# Designing a minibinder against Wag31

The target is the cell wall synthesis protein Wag31.

Target sequence: MSSLFSSVSALRTGYDKDEVDEFFDHARQAYEGRTPEPLTSADIQASTFDLVRGGYNTHEVDAALDRLEAAFIARQRAEYVAAHGQEAWMQALAERARTLYGRLGRPDGLRFAPAERGQPAYDKDDVDALCDRLTAYFDRQEPLTAAEIRSATFGRTKGADGYAEGPVDAFFARAIEVLLGVE

Starting minibinder: RYVPGERRSIFEARLEHPIDLSLLDPDDDTALSSAQIARHLQGLAERNEAAYAALGLSHEDVARRLARQLFGS

Predicted complex (target, then binder):
């Protein structure tokens, strides 16, 4: 198979080529139904690769992971709708979306746990602003795409001045899954 | 180790450590039922379905196109 990704120079770091090639080969076989266990969007979101000199361009690999997630969700939806109908798909997706609605209902500045002292954190106003866009999307159908969530950035801060990064990252990963489920 | 500029995305967090979905809070306190949420999602899906129908595509067609882009098949 020809490589999907370009390599960075030996003076820069990129993703370990063997790890990336192995993951995408596994993903292709899983997509084709040739693996004993299915690959899920959660598996894709949780994937990581070591950074090594001369590895694959990280932006190219990360963009492919995003498209891979979209492909798996689109197929899952198509198969589920064919077997059970669109109403059933929306009910299943709604159950996964419950955690989003709970968090979105919290007040500004209180949506997520503050970061621990000295730890990196996301600016609360930036996170809350994206949460407000997500609320407007769900409640009023104002435009928002999974790609816009992926590309959004938050200012940096530390400790209790910001939200802990882990819970915020998990929240928006689920939000992307839900948006892809209706796109 | 990736050292981002002043701003960060969840994409850049993936570079530092995996996204940990166990940190989703199962204790959320939303008053909305799954049925109410499903109605919100159905409205969104209907908007997107019209766009797909205008292109003559099914969800299976979309999935196949994405897979072809990734795997070349």
């Amino acid at each position: 198979m020809s490589s999907l990704f370009s390599s960075v120079s030996a003076l820069r770091t990129g993703y370990d080529k063997d790890e990336v090639d192995e993951f995408f080969d596994h993903a292709r076989q899983a997509y084709e139904g040739r693996t004993p266990e299915p690959l899920t969007s959660a598996d894709i979101q949780a994937s990581t690769f070591d950074l090594v000199r001369g590895g694959y361009n990280t932006h190219e690999v990360d963009a492919a992971l995003d498209r891979l997630e979209a492909a798996f969700i689109a197929r899952q939806r198509a198969e589920y709708v064919a077997a059970h109908g669109q109403e059933a798909w929306m009910q299943a997706l709604a159950e996964r979306a419950r955690t989003l609605y709970g968090r979105l209902g919290r007040p500004d500045g209180l949506r997520f746990a503050p970061a621990e002292r000295g730890q990196p954190a996301y600016d609360k106003d930036d996170v809350d602003a994206l949460c407000d866009r997500l609320t407007a999307y769900f409640d009023r159908q104002e435009p928002l795409t999974a790609a816009e969530i992926r590309s959004a950035t938050f200012g940096r801060t530390k400790g209790a001045d910001g939200y802990a990064e882990g819970p915020v990252d998990a929240f928006f990963a689920r939000a992307i899954e839900v948006l892809l489920g209706v796109e | 180790r990736y050292v981002p500029g002043e701003r960060r995305s969840i994409f850049e967090a993936r570079l530092e450590h995996p996204i940990d979905l166990s940190l989703l809070d199962p204790d959320d306190d939303t008053a909305l039922s799954s049925a109410q949420i499903a109605r919100h999602l159905q409205g969104l899906a209907e908007r997107n379905e019209a766009a797909y129908a205008a292109l003559g595509l099914s969800h299976e067609d979309v999935a196949r196109r994405l897979a072809r882009q990734l795997f070349g098949s």

All structures and binding effects here are computed, not measured, and may be mistaken.

## Binder loops and the central helix

Step 1. Tyr2Phe + Asp28Pro, when placed in the starting design, is predicted to shift binding favorably. Binder Tyr2 has no consistent partner, whereas Phe2 lies against the target's Arg156 and Lys158, whose long side chains offer carbon surface to a ring. Pro28 keeps the contact with target Thr99, trades Gly102 for Arg98, and may stiffen its loop. Either edit could supply the gain. Both enter the template, the best design so far and the basis for further edits.

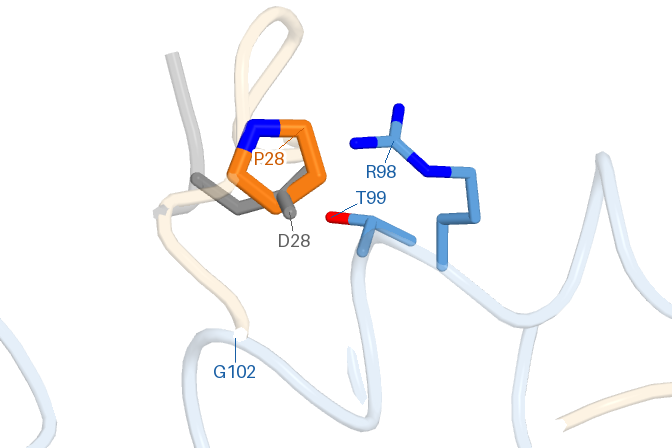
Asp28Pro beside target Arg98, Thr99 and Gly102, with the old side chain gray, the new one orange and the target's residues blue. The close-ups each come from a single predicted structure, whose polar contacts are dashed; some don't hold up in repeat predictions, and the text doesn't count them.

Step 2. The short version for Leu41Ile + Glu49Ser: much worse predicted binding. Leu41, in the binder's second helix, fills a hydrophobic patch formed by target Leu93, Ala94, Phe138 and Val182. Isoleucine branches closer to the backbone and misses Phe138. Serine at 49 is short and neutral, so the salt bridge to target Arg77 disappears. Either loss could be costly, and the template stays unchanged.

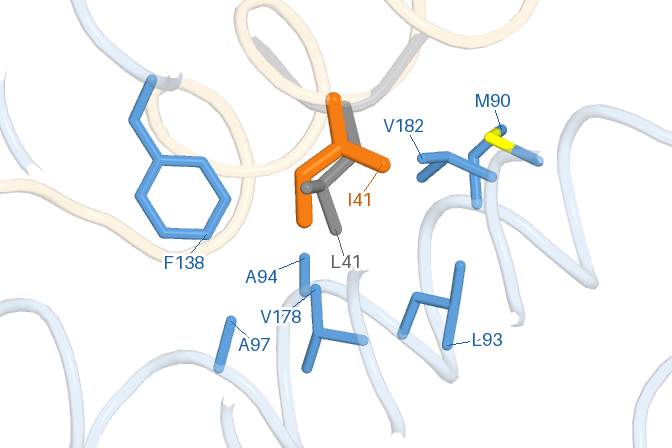
Leu41Ile among target Leu93, Ala94, Phe138 and Val182.

## The third helix and its neighbors

Step 3. Predicted binding with Asp29Leu + Leu66Val holds. Binder loop position 29 only grazes target Gly102 with either side chain. In the third helix, Val66 exchanges leucine's contacts with target Ala70 and Ala71 for one with Arg67. Binder hydrogen bonds to target Arg77 and Tyr31 also lapse, without evident cost. Neither edit is kept.

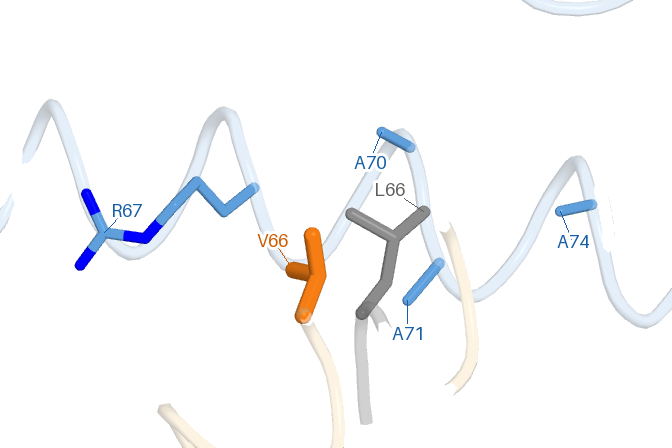
Leu66Val near target Arg67, Ala70 and Ala71.

Step 4. After His40Gln + His59Phe, the binder is predicted to bind more tightly. Gln40, in the second helix, preserves the hydrogen bond to target Tyr101 and adds one to Asp139, as suits an amide that can both donate and accept. Phe59, in the third helix, gives up histidine's hydrogen bond to target Arg77 but still rests against that residue. Their separate contributions are unknown, and both join the template.

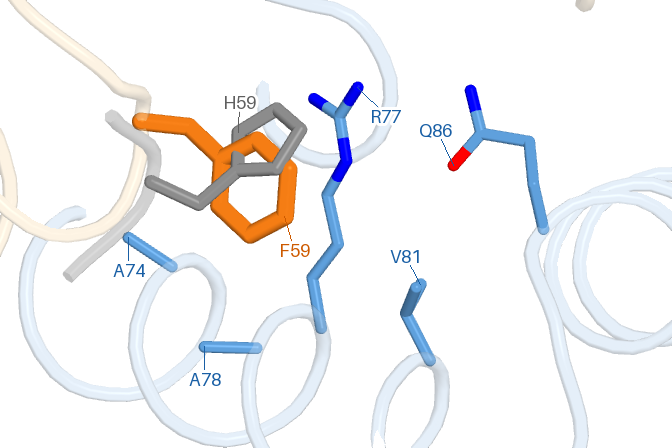
His59Phe beside target Ala74, Arg77 and Ala78.

## The long loop and the first helix

Step 5. The modelled interaction between the target and the Leu21Phe + Leu23Phe variant is essentially unaffected. In the binder's long loop, Phe21 retains target Ala42 and trades Ala170 for Gln45 and Ala173. Phe23 covers target Gly166 and Pro167 just as leucine does. These sites seem to accept larger hydrophobic groups without rewarding them, and the leucines remain.

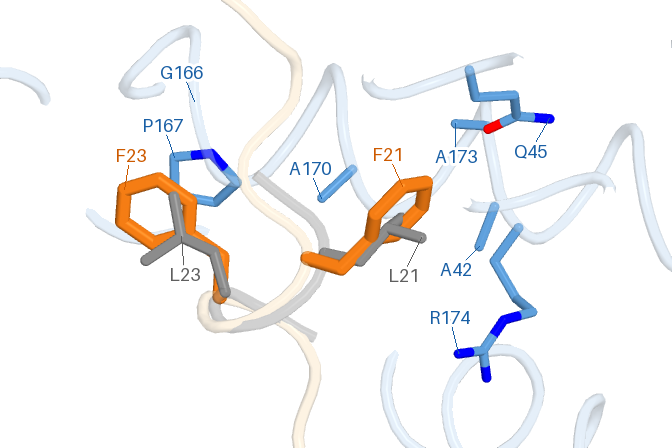
Leu21Phe + Leu23Phe with target Ala42, Gln45, Gly166, Pro167 and Ala173.

Step 6. Arg14Lys + Glu60Asn, when placed in the template, is expected to leave binding about where it was. Arg14, in the binder's first helix, forms a salt bridge with target Asp62; lysine instead hydrogen-bonds to the backbone of target Ile44 and Gln45, perhaps an even exchange. Asn60, in the third helix, loses glutamate's contact with target Ala78. The edits are set aside.

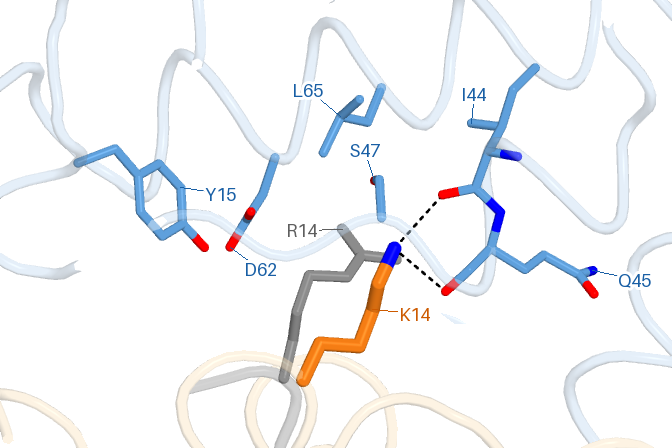
Arg14Lys near target Ile44, Gln45 and Asp62.

## The strand and the helical contacts

Step 7. The short version for Arg8Lys + Ala35Leu + Ile37Tyr: far worse computed binding. Lys8, in the binder's strand, reproduces arginine's contacts, including the backbone hydrogen bond to target Phe154. Position 35, in the second helix, has little contact before or after. The larger change is at 37, where isoleucine nestles against target Ala94, Arg98 and Tyr101, while tyrosine keeps only Tyr101 of these and reaches Phe138. Binder Pro28 also loses hold of target Arg98 and Thr99. The bulky ring is a plausible but unproven cause, and the template stands.

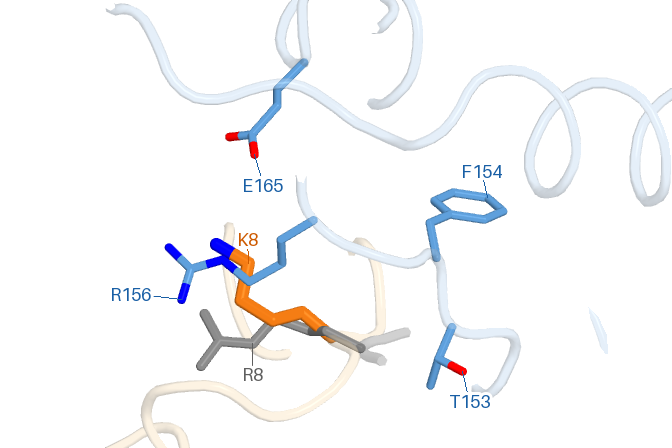
Arg8Lys beside target Phe154, Arg156 and Glu165.

Step 8. Computed binding with Arg7Tyr + Arg64Val holds. Arg7, in the binder's strand, makes a salt bridge to target Asp126 and hydrogen bonds to Thr153, all of which tyrosine forfeits. Position 64, in the third helix, gives up only a glancing contact with target Tyr31. The contacts do not explain why losing so much at position 7 costs so little. Both arginines stay.

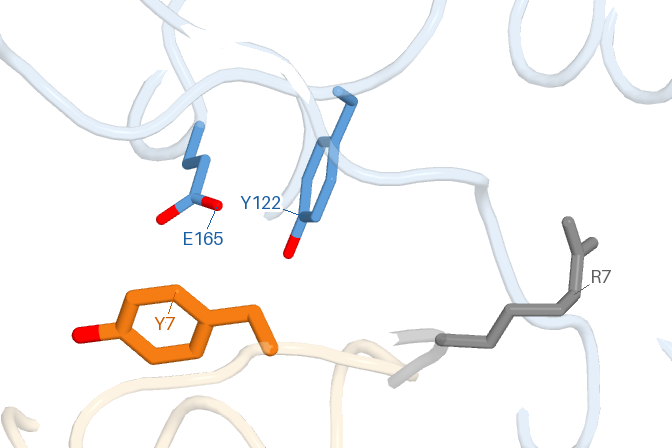
Arg7Tyr near target Tyr122 and Glu165, with the old binder superimposed on the new pose.

Step 9. After Pro28Val + Glu49Pro + Arg64His, the binder is expected to bind more loosely. Val28 still meets target Arg98 but loses the backbone hydrogen bond to it and the contact with Thr99. Pro49 abandons the salt bridge to target Arg77 and a hydrogen bond to Gln86, and proline may also strain the second helix. His64 remains peripheral. As in step 2, removing Glu49 accompanies a decline, though other edits could share the blame. Nothing is carried forward.

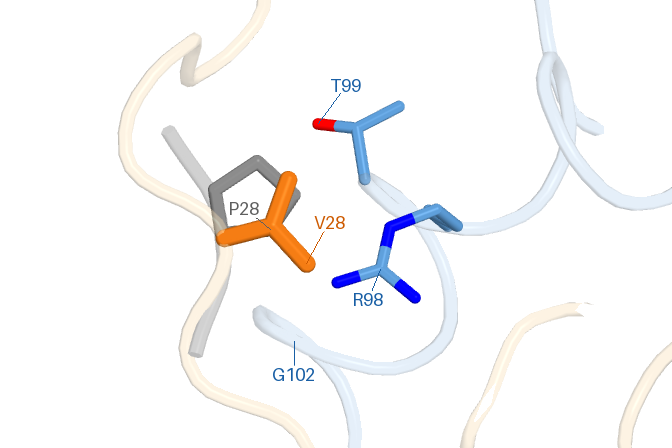
Pro28Val beside target Arg98, Thr99 and Gly102.

Step 10. The predicted interaction between the target and the Leu24Val + Ala63Gly + Leu70Val variant benefits. Val24, in the long loop, keeps target Ala170 and Arg174 and adds Thr99. Val70, in the third helix, keeps target Ala64, Arg67 and Leu68 and adds Phe24. Gly63 loses alanine's contact with target Ala74 and its backbone hydrogen bond to Tyr31, yet nearby binder Phe59 now reaches Ala74, and binder Gln69 hydrogen-bonds to target Arg67. Smaller side chains may let the helix settle more closely. All three edits enter the template.

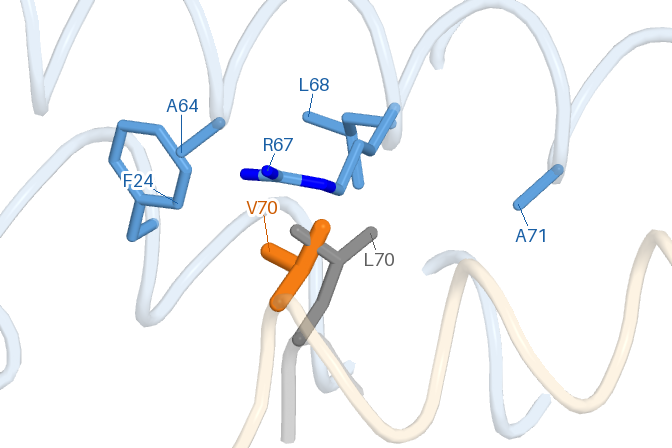
Leu70Val among target Phe24, Ala64, Arg67 and Leu68.

## The surfaces around target Tyr101 and Tyr31

Step 11. Leu32Ala + Arg64Thr, when placed in the template, leaves predicted binding much as it was. Alanine at binder loop position 32 still touches target Tyr101 and gains a backbone hydrogen bond to Arg98, so leucine's bulk seems dispensable. Thr64, like arginine, only brushes target Tyr31. The template is unchanged.

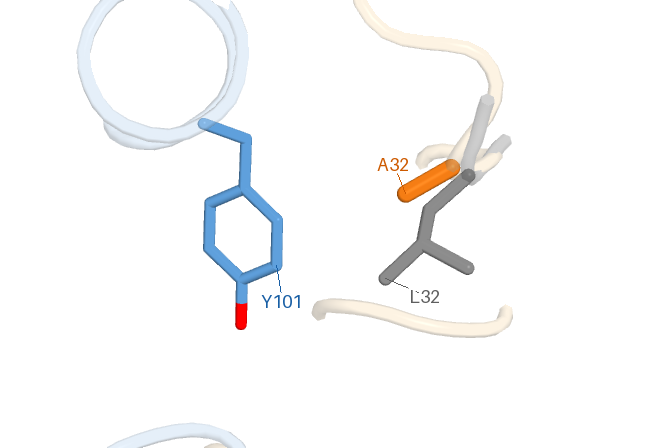
Leu32Ala beside target Tyr101.

Step 12. The short version for Pro28Thr + Ala38Phe + Phe71Ile: worse modelled binding. Thr28 draws away from target Arg98 and Thr99, both of which proline touches. Phe38, in the second helix, keeps target Met90 and Gln91 and adds Glu87. Phe71, at the end of the third helix, sits among target Ala27, Arg28, Tyr31 and Leu68; isoleucine loses Ala27 and the backbone hydrogen bond to Arg28. Poorer fit at 28 or 71 could account for the decline, and the edits are dropped.

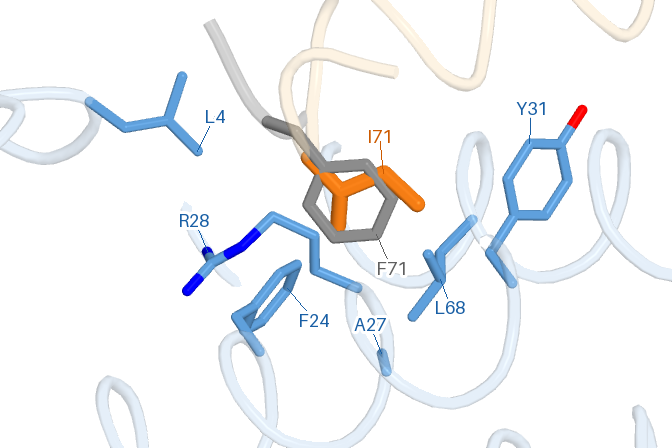
Phe71Ile among target Ala27, Arg28, Tyr31 and Leu68.

Step 13. Predicted binding with Phe11Leu + Gly63Asp worsens sharply. Leu11, in the first helix, preserves phenylalanine's contact with target Arg150. Gly63 lies near target Tyr31, Ala71 and Ala74, whereas aspartate only skims Tyr31, and binder Phe59 loses Ala74. Alanine and glycine both occur here in templates, suggesting that this largely nonpolar spot accommodates a small residue better than a carboxylate. A cost from Leu11 cannot be excluded, and neither edit is retained.

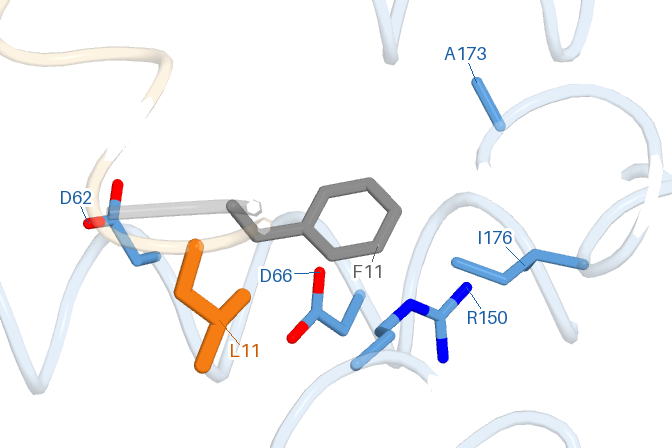
Phe11Leu near target Asp62, Arg150 and Ala173.

Step 14. After Leu21Glu + Phe71Asp, the binder is predicted to bind far more loosely. Glu21 leaves target Ala42 and forms salt bridges with Arg96 and Arg174, but also approaches the like-charged Glu177. Asp71 gives up the ring's hydrophobic contacts, remaining only marginally in touch with target Arg28. Binder Glu49 loses its salt bridge to target Arg77 as well. The new ion pairs apparently cannot repay these losses, and the template stands.

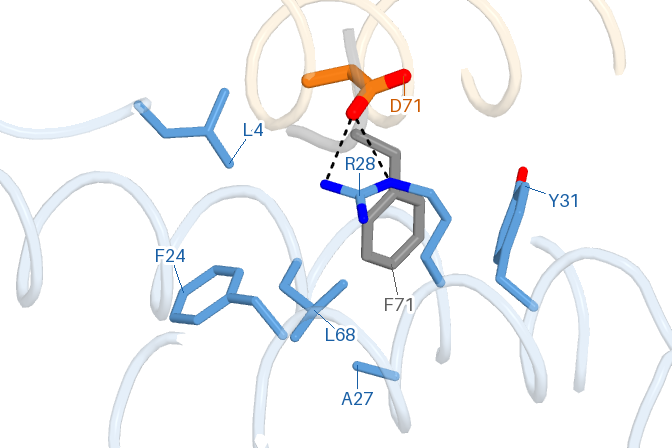
Phe71Asp near target Ala27, Arg28, Tyr31 and Leu68.

## The strand pairing and the interface margins

Step 15. The modelled interaction between the target and the Glu6Trp + Arg8Leu + Phe71Asp variant suffers greatly. The binder shifts position, and its strand loses the backbone hydrogen bonds from residue 6 to target Arg156 and from residue 8 to Phe154. Asp71 now forms a salt bridge with target Arg28, but again lacks the ring's contacts. Both Asp71 variants fare badly, which suggests that the site needs hydrophobic bulk, although the disrupted strand may matter here too. The edits are discarded.

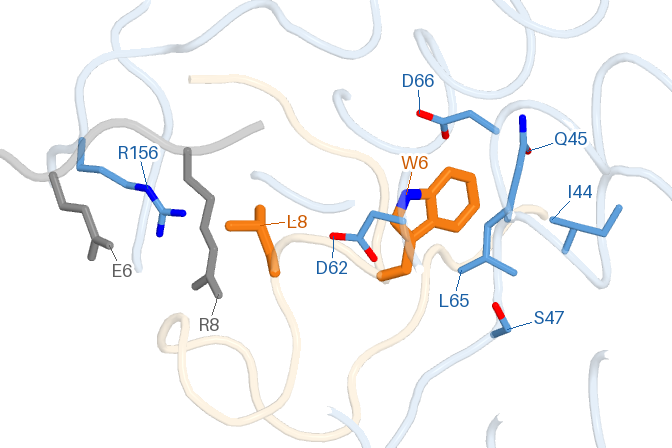
Glu6Trp + Arg8Leu with target Asp62, Leu65 and Arg156, showing the old binder superimposed on the new pose.

Step 16. Glu6Leu + Glu12Asp, when placed in the template, is predicted to leave binding roughly unchanged. Leu6 loses the backbone hydrogen bond to target Arg156 and only grazes Phe154. Asp12, in the first helix, loses a faint contact with target His59. The bond at position 6 thus seems expendable, and its loss alone is unlikely to explain step 15. Both glutamates remain.

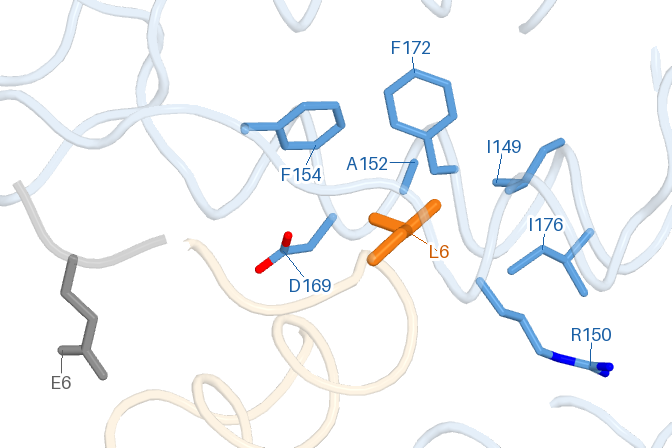
Glu6Leu near target Arg150, Phe154 and Phe172, with the old binder superimposed on the new pose.

Step 17. The short version for Gly43Arg + Ser73Gly: essentially no change in predicted binding. Position 43, in the second helix, scarcely meets target Gln141 even as arginine. The binder's terminal residue trades a faint contact with target Arg28 for one with Leu4. Both positions appear marginal, and neither edit is adopted.

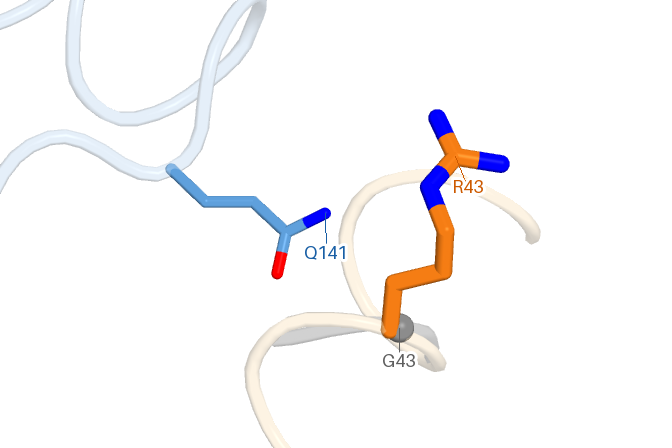
Gly43Arg beside target Gln141.

Step 18. Expected binding with Ile19Met + Leu32Ile + Tyr52Asn holds. In the long loop, Met19 keeps target Asp169 and adds Ala173, while Ile32 touches target Tyr101 as leucine does. Asn52, in the second helix, largely withdraws from target Glu183. These changes may be individually minor or may cancel, and the template stays.

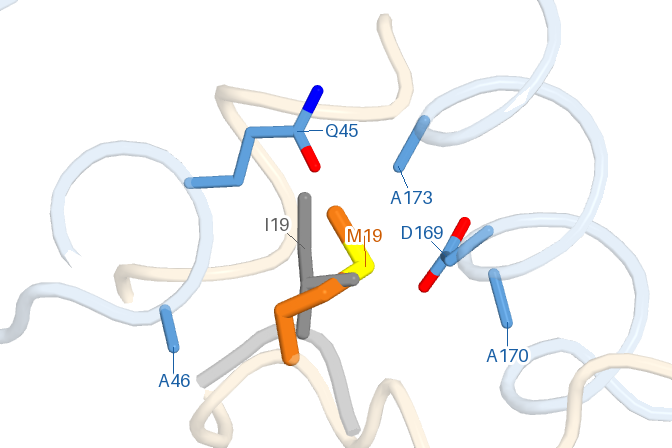
Ile19Met near target Asp169, Ala170 and Ala173.

## What Wag31 wants from a binder

The best design is the template from step 10, carrying Tyr2Phe + Leu24Val + Asp28Pro + His40Gln + His59Phe + Ala63Gly + Leu70Val. Its interface is modelled with confidence, and it is predicted to bind far better than the starting design.

Best design: RFVPGERRSIFEARLEHPIDLSLVDPDPDTALSSAQIARQLQGLAERNEAAYAALGLSFEDVGRRLARQVFGS

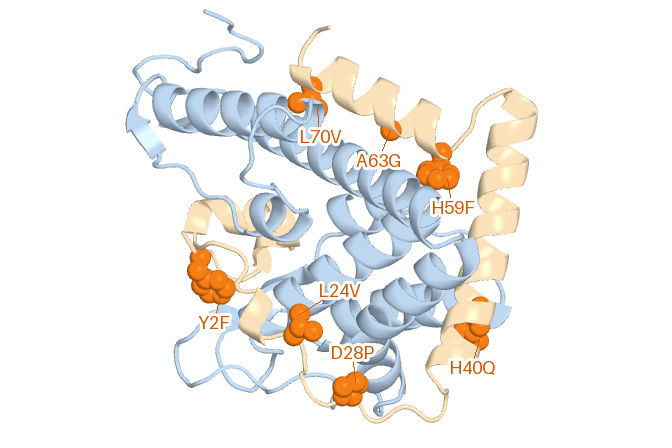
The whole final complex, with the target pale blue, the binder pale orange and the side chains that differ from the start as orange spheres.

The predictions favor well-fitted hydrophobic side chains on the binder's second and third helices: Ile37 against target Ala94, Arg98 and Tyr101, Leu41 reaching target Phe138, and Val70 and Phe71 on the surface formed by target Phe24, Tyr31 and Leu68. They also favor a small residue at binder position 63, an acidic Glu49 facing target Arg77, and a strand paired with target Phe154 and Arg156. Phe2, Val24, Pro28 and Phe59 supply further nonpolar contact, while Gln40 hydrogen-bonds to target Tyr101. Because every edit comes in a group, these preferences are inferences.

Binder positions 7, 29, 32, 43, 64 and 73 appear tolerant of the replacements tried. The predictions argue against aspartate at 63 or 71, a bulky ring at 37, isoleucine at 41, replacing Pro28 or Glu49, and trading hydrophobic contact for salt bridges.